The target is a YdhG-like domain-containing protein from unclassified Candidatus Dadabacteria.

Target sequence: MTIDEYMAKVPAGRRGRVEEIMGRTRSWFPDARITIRYRIPTFVIGRNWVSVANQKGYVSVYTCSQEHIAPYIEKHPGIKHGTGCLNFRDRDEIDFGDLMEVVSRALTMKKA

Starting binder: MREKIKEKLELLKQTDDIKTQISILSAIASLLKHSEGMAYIIAYNIATNALDFSKYSDYDFRELVDDLIYFLQVILEEEEEEEEEQ

Folding the sequences together gives this model.
């Protein structure tokens, strides 16, 4: 599966949001490799990763750690989240300045 | 871990009973807690999200169970493909 094939399967109403998150991530980290892992678009630097997925109820940004998303959820307590995961419903606005911090942590913080 | 996840996936596919599904998802979440691989971290998040929704919406819970079934199947398929390339 390619990125273009993934995007073609994203509903039209969700596609713009997924594209914007991916486009911003590419701009912030132009050296990150973009690939499909487990049928999900994934940005990779070394052993670090961040992924963006369309889900039934929201667009999800997945990271490996709660520490990566903590600054975002402190500033945006109404956002749905899991452990290391931000879930943006269609009515939620995305603060891309704050999302940049999440993505930066996910792609650059050293793993133990 | 693969064998344990495969067992739970098959049990989950065999029932429509919400209480049984909740029990199976709880077991899956316990198995995957503190996992470090991307696939298992995502599966953990789907499972725990479904468990949270089970408190508020049977419809959303059932949709997230279907999402988890699909994602676990993807994990198992990709691990099988890696084994065949050896």
């Amino acid at each position: 599966m390619t990125i273009d094939e993934y995007m073609a399967k994203v509903p039209a109403g969700r596609r713009g949001r997924v594209e914007e998150i991916m486009g911003r991530t590419r701009s912030w980290f132009p050296d990150a490799r973009i690939t499909i892992r487990y049928r999900i678009p994934t940005f990779v630097i070394g052993r670090n990763w961040v992924s963006v997925a369309n889900q039934k109820g929201y667009v999800s940004v997945y990271t490996c750690s709660q520490e990566h998303i903590a600054p975002y959820i402190e500033k945006h307590p109404g956002i749905k989240h899991g452990t290391g995961c931000l879930n943006f419903r269609d009515r939620d606005e995305i603060d891309f300045g704050d999302l940049m911090e999440v993505v930066s942590r996910a792609l650059t913080m050293k793993k133990a | 871990m693969r064998e344990k996840i495969k067992e739970k996936l098959e049990l989950l596919k065999q029932t429509d009973d919400i209480k049984t599904q909740i029990s199976i998802l709880s077991a899956i979440a316990s198995l995957l807690k503190h996992s470090e691989g991307m696939a298992y971290i995502i599966a953990y998040n789907i499972a725990t999200n479904a468990l949270d929704f089970s408190k508020y919406s049977d419809y959303d819970f059932r949709e997230l169970v279907d999402d988890l079934i699909y994602f676990l199947q993807v994990i198992l398929e990709e691990e099988e493909e890696e084994e065949e390339e050896q």

All structures and binding effects described here are computed, and none is measured.

Q: Binder I41 touches target C64, and binder D67 touches target K56. What follows from I41L and D67N?

A: Predicted affinity rises sharply. L41 adds contact with target W49, while N67 reaches target Q55 and hydrogen-bonds to K56's backbone. Better nonpolar fit and an amide that can donate hydrogen bonds may both contribute. This variant becomes the parent, the best design so far and the base for the next trial.

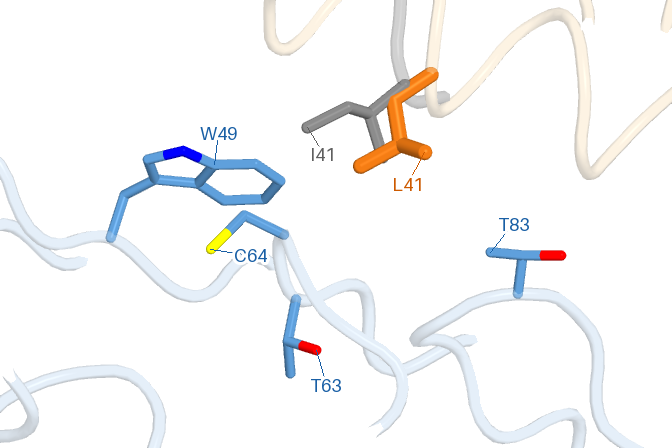
I41L near target W49 and C64, with the old side chain gray, the new one orange and target residues blue. Here and below, any dashes link polar atoms that lie close in one sampled model; the text follows the consensus of the predictions, so the two can differ.

Q: Binder N49 hydrogen-bonds to target N87, binder D60 has no steady partner, and binder L64 rests on target Y58. How do N49T, D60E and L64D fare?

A: The variant outperforms the parent in silico and replaces it. T49 keeps the N87 bond, adds one to target G82's backbone and touches target K80. D64 hydrogen-bonds to Y58 and forms a salt bridge with K80, while E60 grazes target K80, R89 and R91. Acidic side chains plausibly suit this basic patch.

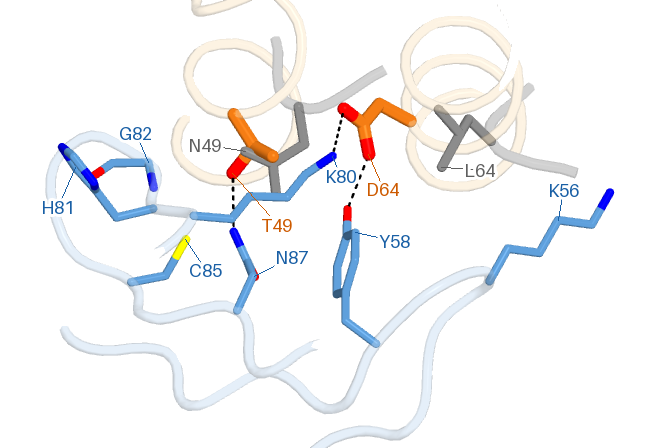
N49T and L64D with target Y58, K80, G82 and N87.

Q: What about I42M and N67D? Binder I42 sits against target I40, W49 and Y62, and binder N67 engages target Q55, K56 and Y58.

A: Predicted affinity falls steeply, and the parent stays. The complex cannot be modelled reliably, so any explanation is tentative: methionine may fit the nonpolar patch less well, and aspartate gives up the amide's donor group.

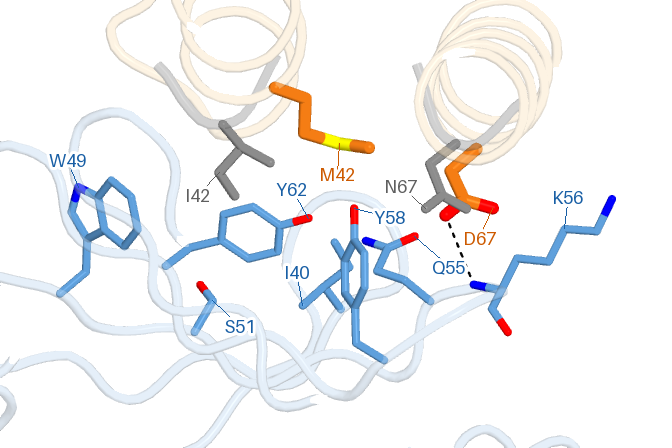
N67D and I42M with target I40, W49, K56, Y58 and Y62.

Q: Binder E63 touches target K56, and binder V74 lies against target Y38 and R39. What do E63D and V74I do?

A: Predicted affinity is essentially unchanged, and neither mutation is kept. Both residues retain their partners, suggesting room for small changes in size.

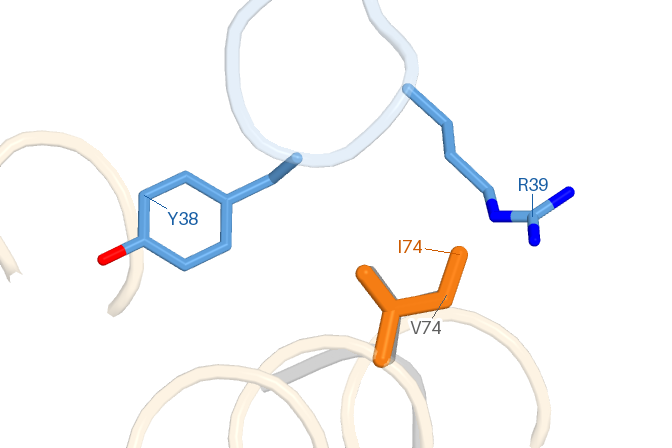
V74I beside target Y38 and R39.

Q: Binder I46, Y56 and E63 touch target Y62, K80 and K56, respectively. How does the trial of I46Y, Y56F and E63Y turn out?

A: It yields a much poorer predicted binder and is discarded. Y46 hydrogen-bonds to target Q55 and Y62, and Y63 touches target K56 and G57, but F56 loses its partner. Binder L41, I42 and N45 also lose contacts, so the added bulk may displace their helix.

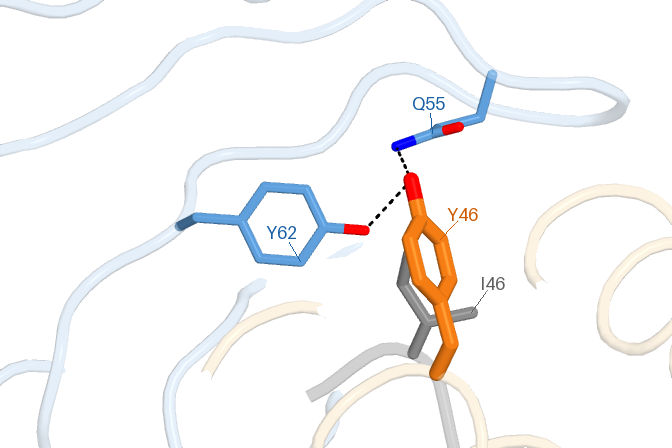
I46Y with target Q55 and Y62.

Q: What happens with E63V and E78D, where binder E63 meets target K56 and binder E78 meets target Y38?

A: The variant is on a par with the parent in silico, and the parent is retained. Both contacts persist, and position 63 apparently can do without a charge here.

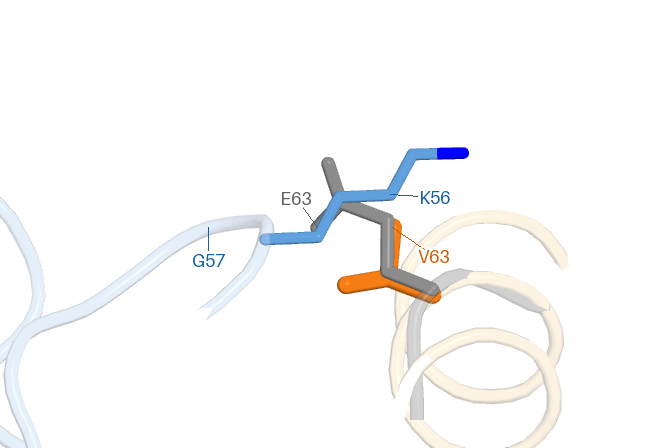
E63V near target K56 and G57.

Q: Binder N45 touches target Y62 and hydrogen-bonds to the backbone of target T63, G84 and C85. Binder N67 bonds to target K56 and Y58. What comes of N45Q and N67F?

A: Predicted affinity falls, so both are dropped. Q45 preserves those backbone bonds, but F67 only touches target Q55. The lost bonds at 67 are a likely cost, though binder L41, I42 and T48 shed contacts too.

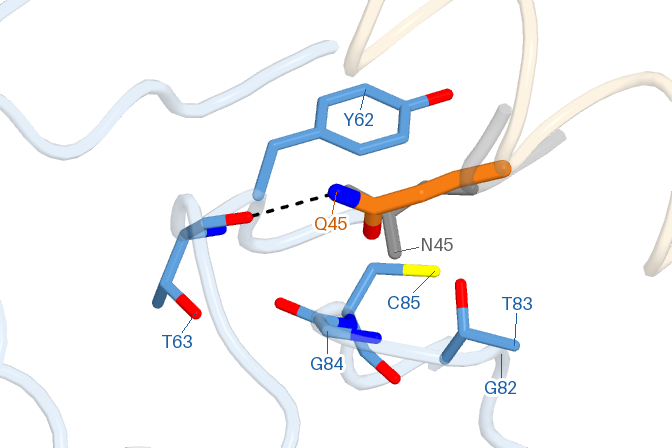
N45Q with target Y62, T63, G84 and C85.

Q: Binder L41 touches target W49 and C64, and binder D52 brushes target H81. How do L41V and D52N fare alongside E63D, next to target K56, and V74I, next to target Y38 and R39?

A: This is a better predicted binder and becomes the parent. N52 hydrogen-bonds to H81's backbone, D63 forms a salt bridge with K56, and V41 and I74 keep their partners. Since E63D and V74I made little difference earlier, the gain probably involves L41V or D52N, which this trial does not separate.

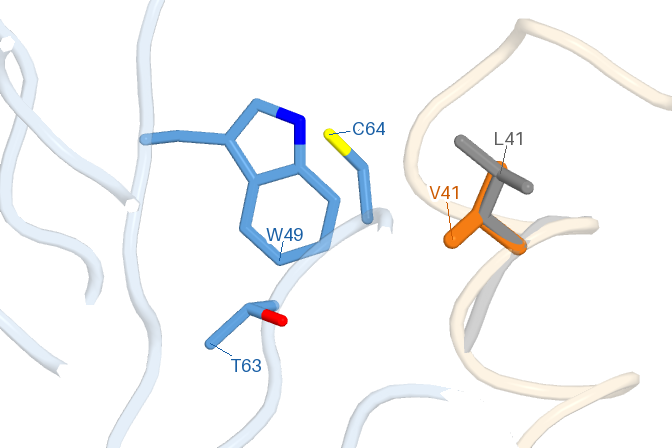
L41V beside target W49, T63 and C64.

Q: Binder M38 lies across target R37, T42 and W49, and binder F53 against target K80 and H81. Binder Y70 skims target R39, and binder E78 touches target Y38. What is the effect of M38G, F53I, Y70F and E78K?

A: The variant underperforms in silico and is set aside. G38 scarcely reaches W49, I53 and F70 have no steady partners, and K78 still touches Y38. Glycine removes nonpolar surface and tends to destabilize helices, making it a plausible contributor.

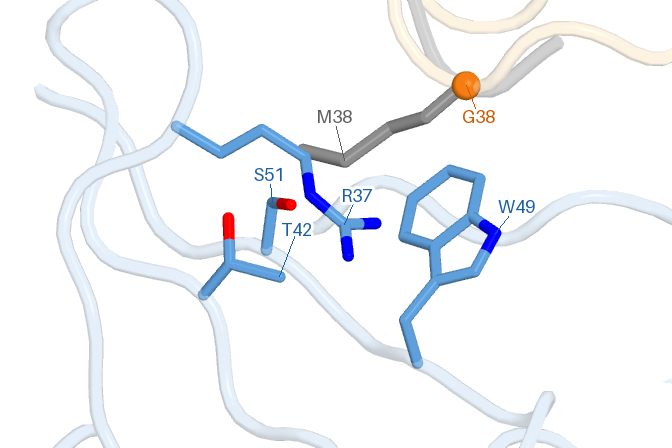
M38G with target R37, T42 and W49.

Q: Binder V41 and I42 flank target W49, while binder D63 and N67 bond to target K56. What do V41N, I42F, D63I and N67T bring?

A: Predicted affinity declines, leaving the parent in place. N41 keeps its neighbors and F42 adds target Y38 and S51, but I63 loses the salt bridge and T67 loses the hydrogen bonds. The extra aromatic contact apparently does not offset the other changes.

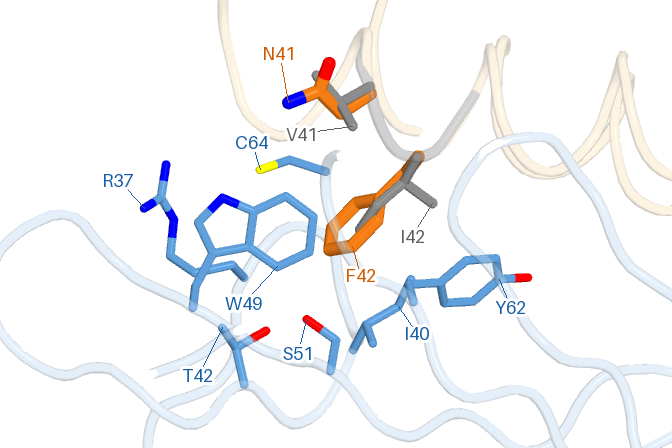
I42F and V41N with target I40, W49, S51, Y62 and C64.

Q: Binder A39 and I74 touch target Y38, binder F53 touches target K80 and H81, and binder E77 forms a salt bridge with target R39. How do A39V, F53L, I74V and E77S compare?

A: They make a poorer predicted binder and are not kept. V39 and V74 hold their contacts, whereas L53 and S77 lose theirs. Serine cannot balance arginine's charge, which may account for part of the loss.

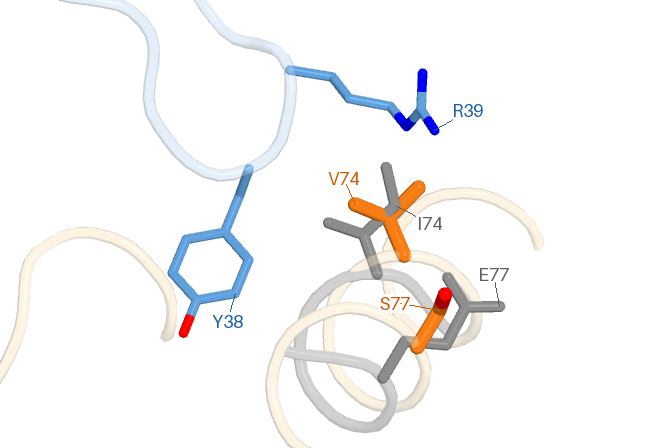
I74V and E77S with target Y38 and R39.

Q: Binder I46 touches target Y62, and binder N52 bonds to target H81's backbone. Binder E60 pairs with target K80 and R91, and binder F71 rests on target Y38 and I40. What follows from I46V, N52M, E60Q and F71V?

A: The variant underperforms by a wide margin in silico, so the parent stands. V46 still meets Y62, and M52 lies along target H81 to T83 without the hydrogen bond. Q60 loses the salt bridges, and V71 leaves Y38 and I40. These polar and nonpolar losses probably add up.

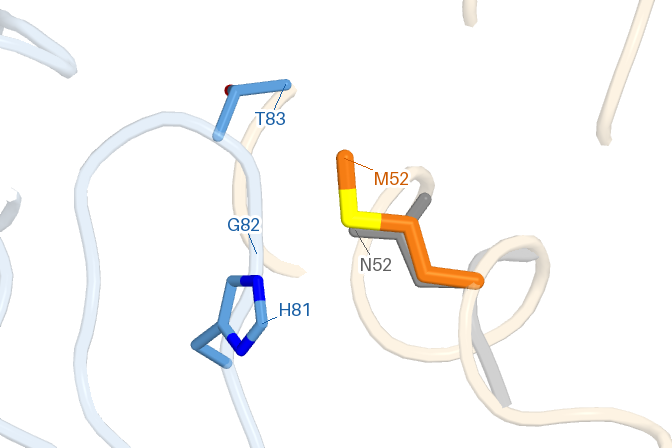
N52M beside target H81, G82 and T83.

Q: Binder L11 has no steady target contact, and binder I75 only grazes target Y38. What do L11Q and I75V do?

A: Predicted affinity holds level, and the parent is unchanged. Q11 remains off the interface and V75 settles against Y38, suggesting that both positions are peripheral.

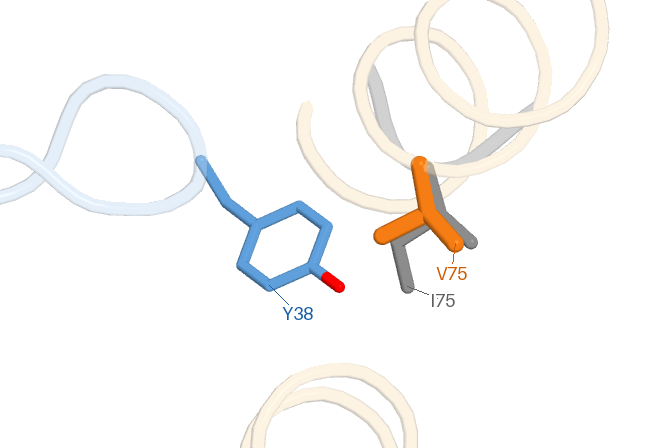
I75V next to target Y38.

Q: Binder A39 and F71 touch target Y38, binder N45 bonds to the target backbone at T63 and T83 to C85, and binder D66 pairs with target K56. What about A39L, N45T, D66E and F71E?

A: Predicted affinity drops greatly, and all are rejected. No dependable binding arrangement emerges. Threonine may be too short for the backbone bonds, and glutamate may be ill suited to the nonpolar site around target Y38 and I40.

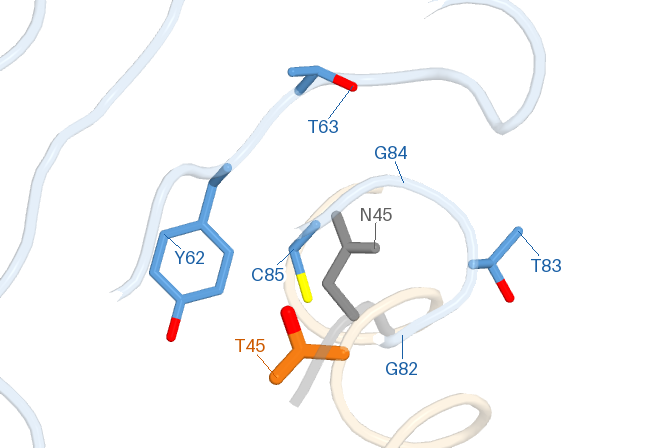
N45T laid onto the parent's pose, with target Y62, T63 and T83 to C85.

Q: Binder T48 hydrogen-bonds to target T83, and binder F53 touches target K80 and H81. How do T48V and F53A fare?

A: The variant roughly matches the parent in silico and is not adopted. V48 touches T83 without bonding, A53 hardly reaches K80, and nearby hydrogen bonds rearrange. Neither original side chain seems essential, so losing F53 is a weak explanation for earlier declines.

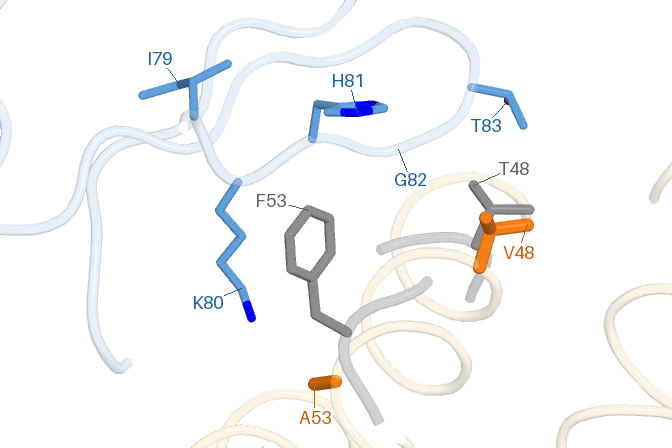
T48V and F53A with target K80, H81 and T83.

Q: Binder M38 and I42 cover target W49, binder D64 bonds to target Y58 and K80, and binder D66 pairs with target K56. What results from M38K, I42K, D64A and D66E?

A: This is a far poorer predicted binder, and the parent remains. Its position on the target is too uncertain to assign contacts. Lysines would bring charge into a largely nonpolar patch near target R37, and alanine cannot make D64's bonds.

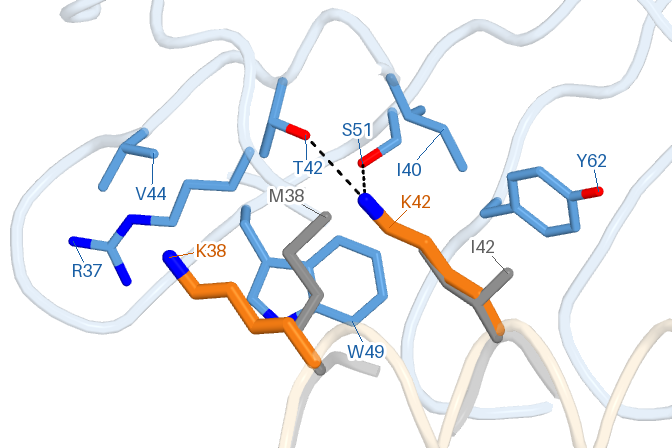
I42K and M38K with target R37, I40, W49 and Y62.

Q: Binder Y44 touches target T83, and binder N45 bonds to the nearby target backbone. Binder F53 meets target K80 and H81, and binder D66 pairs with target K56. What do Y44W, N45V, F53K and D66T do?

A: Predicted affinity falls heavily, and none is carried forward. W44 stays on T83 and K53 hydrogen-bonds to target Y58, but T66 loses the salt bridge. V45 makes none of asparagine's backbone bonds, likely a major cost.

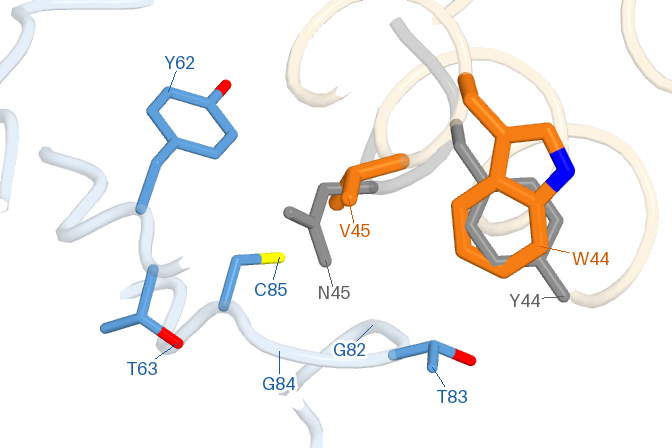
N45V and Y44W with target Y62, T63 and T83 to C85.

The best design overall comes from the eighth trial and far outperforms the start in silico, with a confidently modelled interface. It carries I41V, N49T, D52N, D60E, E63D, L64D, D67N and V74I.

Final binder: MREKIKEKLELLKQTDDIKTQISILSAIASLLKHSEGMAYVIAYNIATTALNFSKYSDYEFRDDVDNLIYFLQIILEEEEEEEEEQ

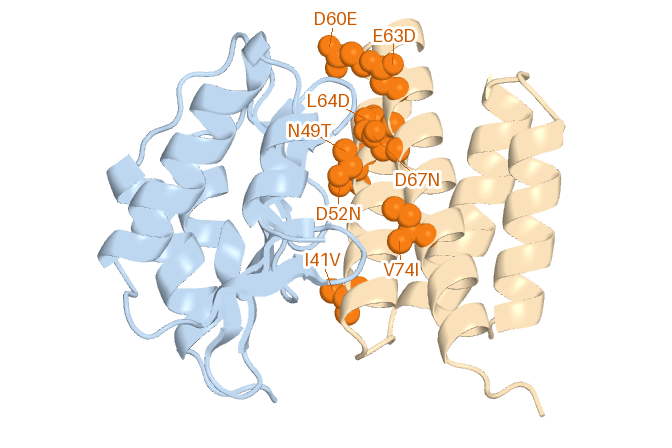
The final complex, with the target pale blue, the binder pale orange and side chains that differ from the start as orange spheres.

Q: What does this target want from a binder?

A: Because mutations came in groups, individual roles are inferred. The predictions favor an interface built on the binder's third and fourth helices, with nonpolar M38, V41, I42 and I46 over the target's W49 and Y62 surface, and F71 and I74 by target Y38.

They also favor well-placed hydrogen bonds: binder N45, T49 and N52 to the target backbone from H81 to C85, and binder N67 to target K56 and Y58. Acidic residues complement the target's positive charges, with binder E60 and D64 facing K80, D66 facing K56, and E77 facing R39.

Binder positions 48, 53, 63, 74 and 75 appear tolerant. The predictions argue against charge at binder 38, 42 or 71, glycine at 38, a bulky ring at 46, and loss of the amide at 45 or 67.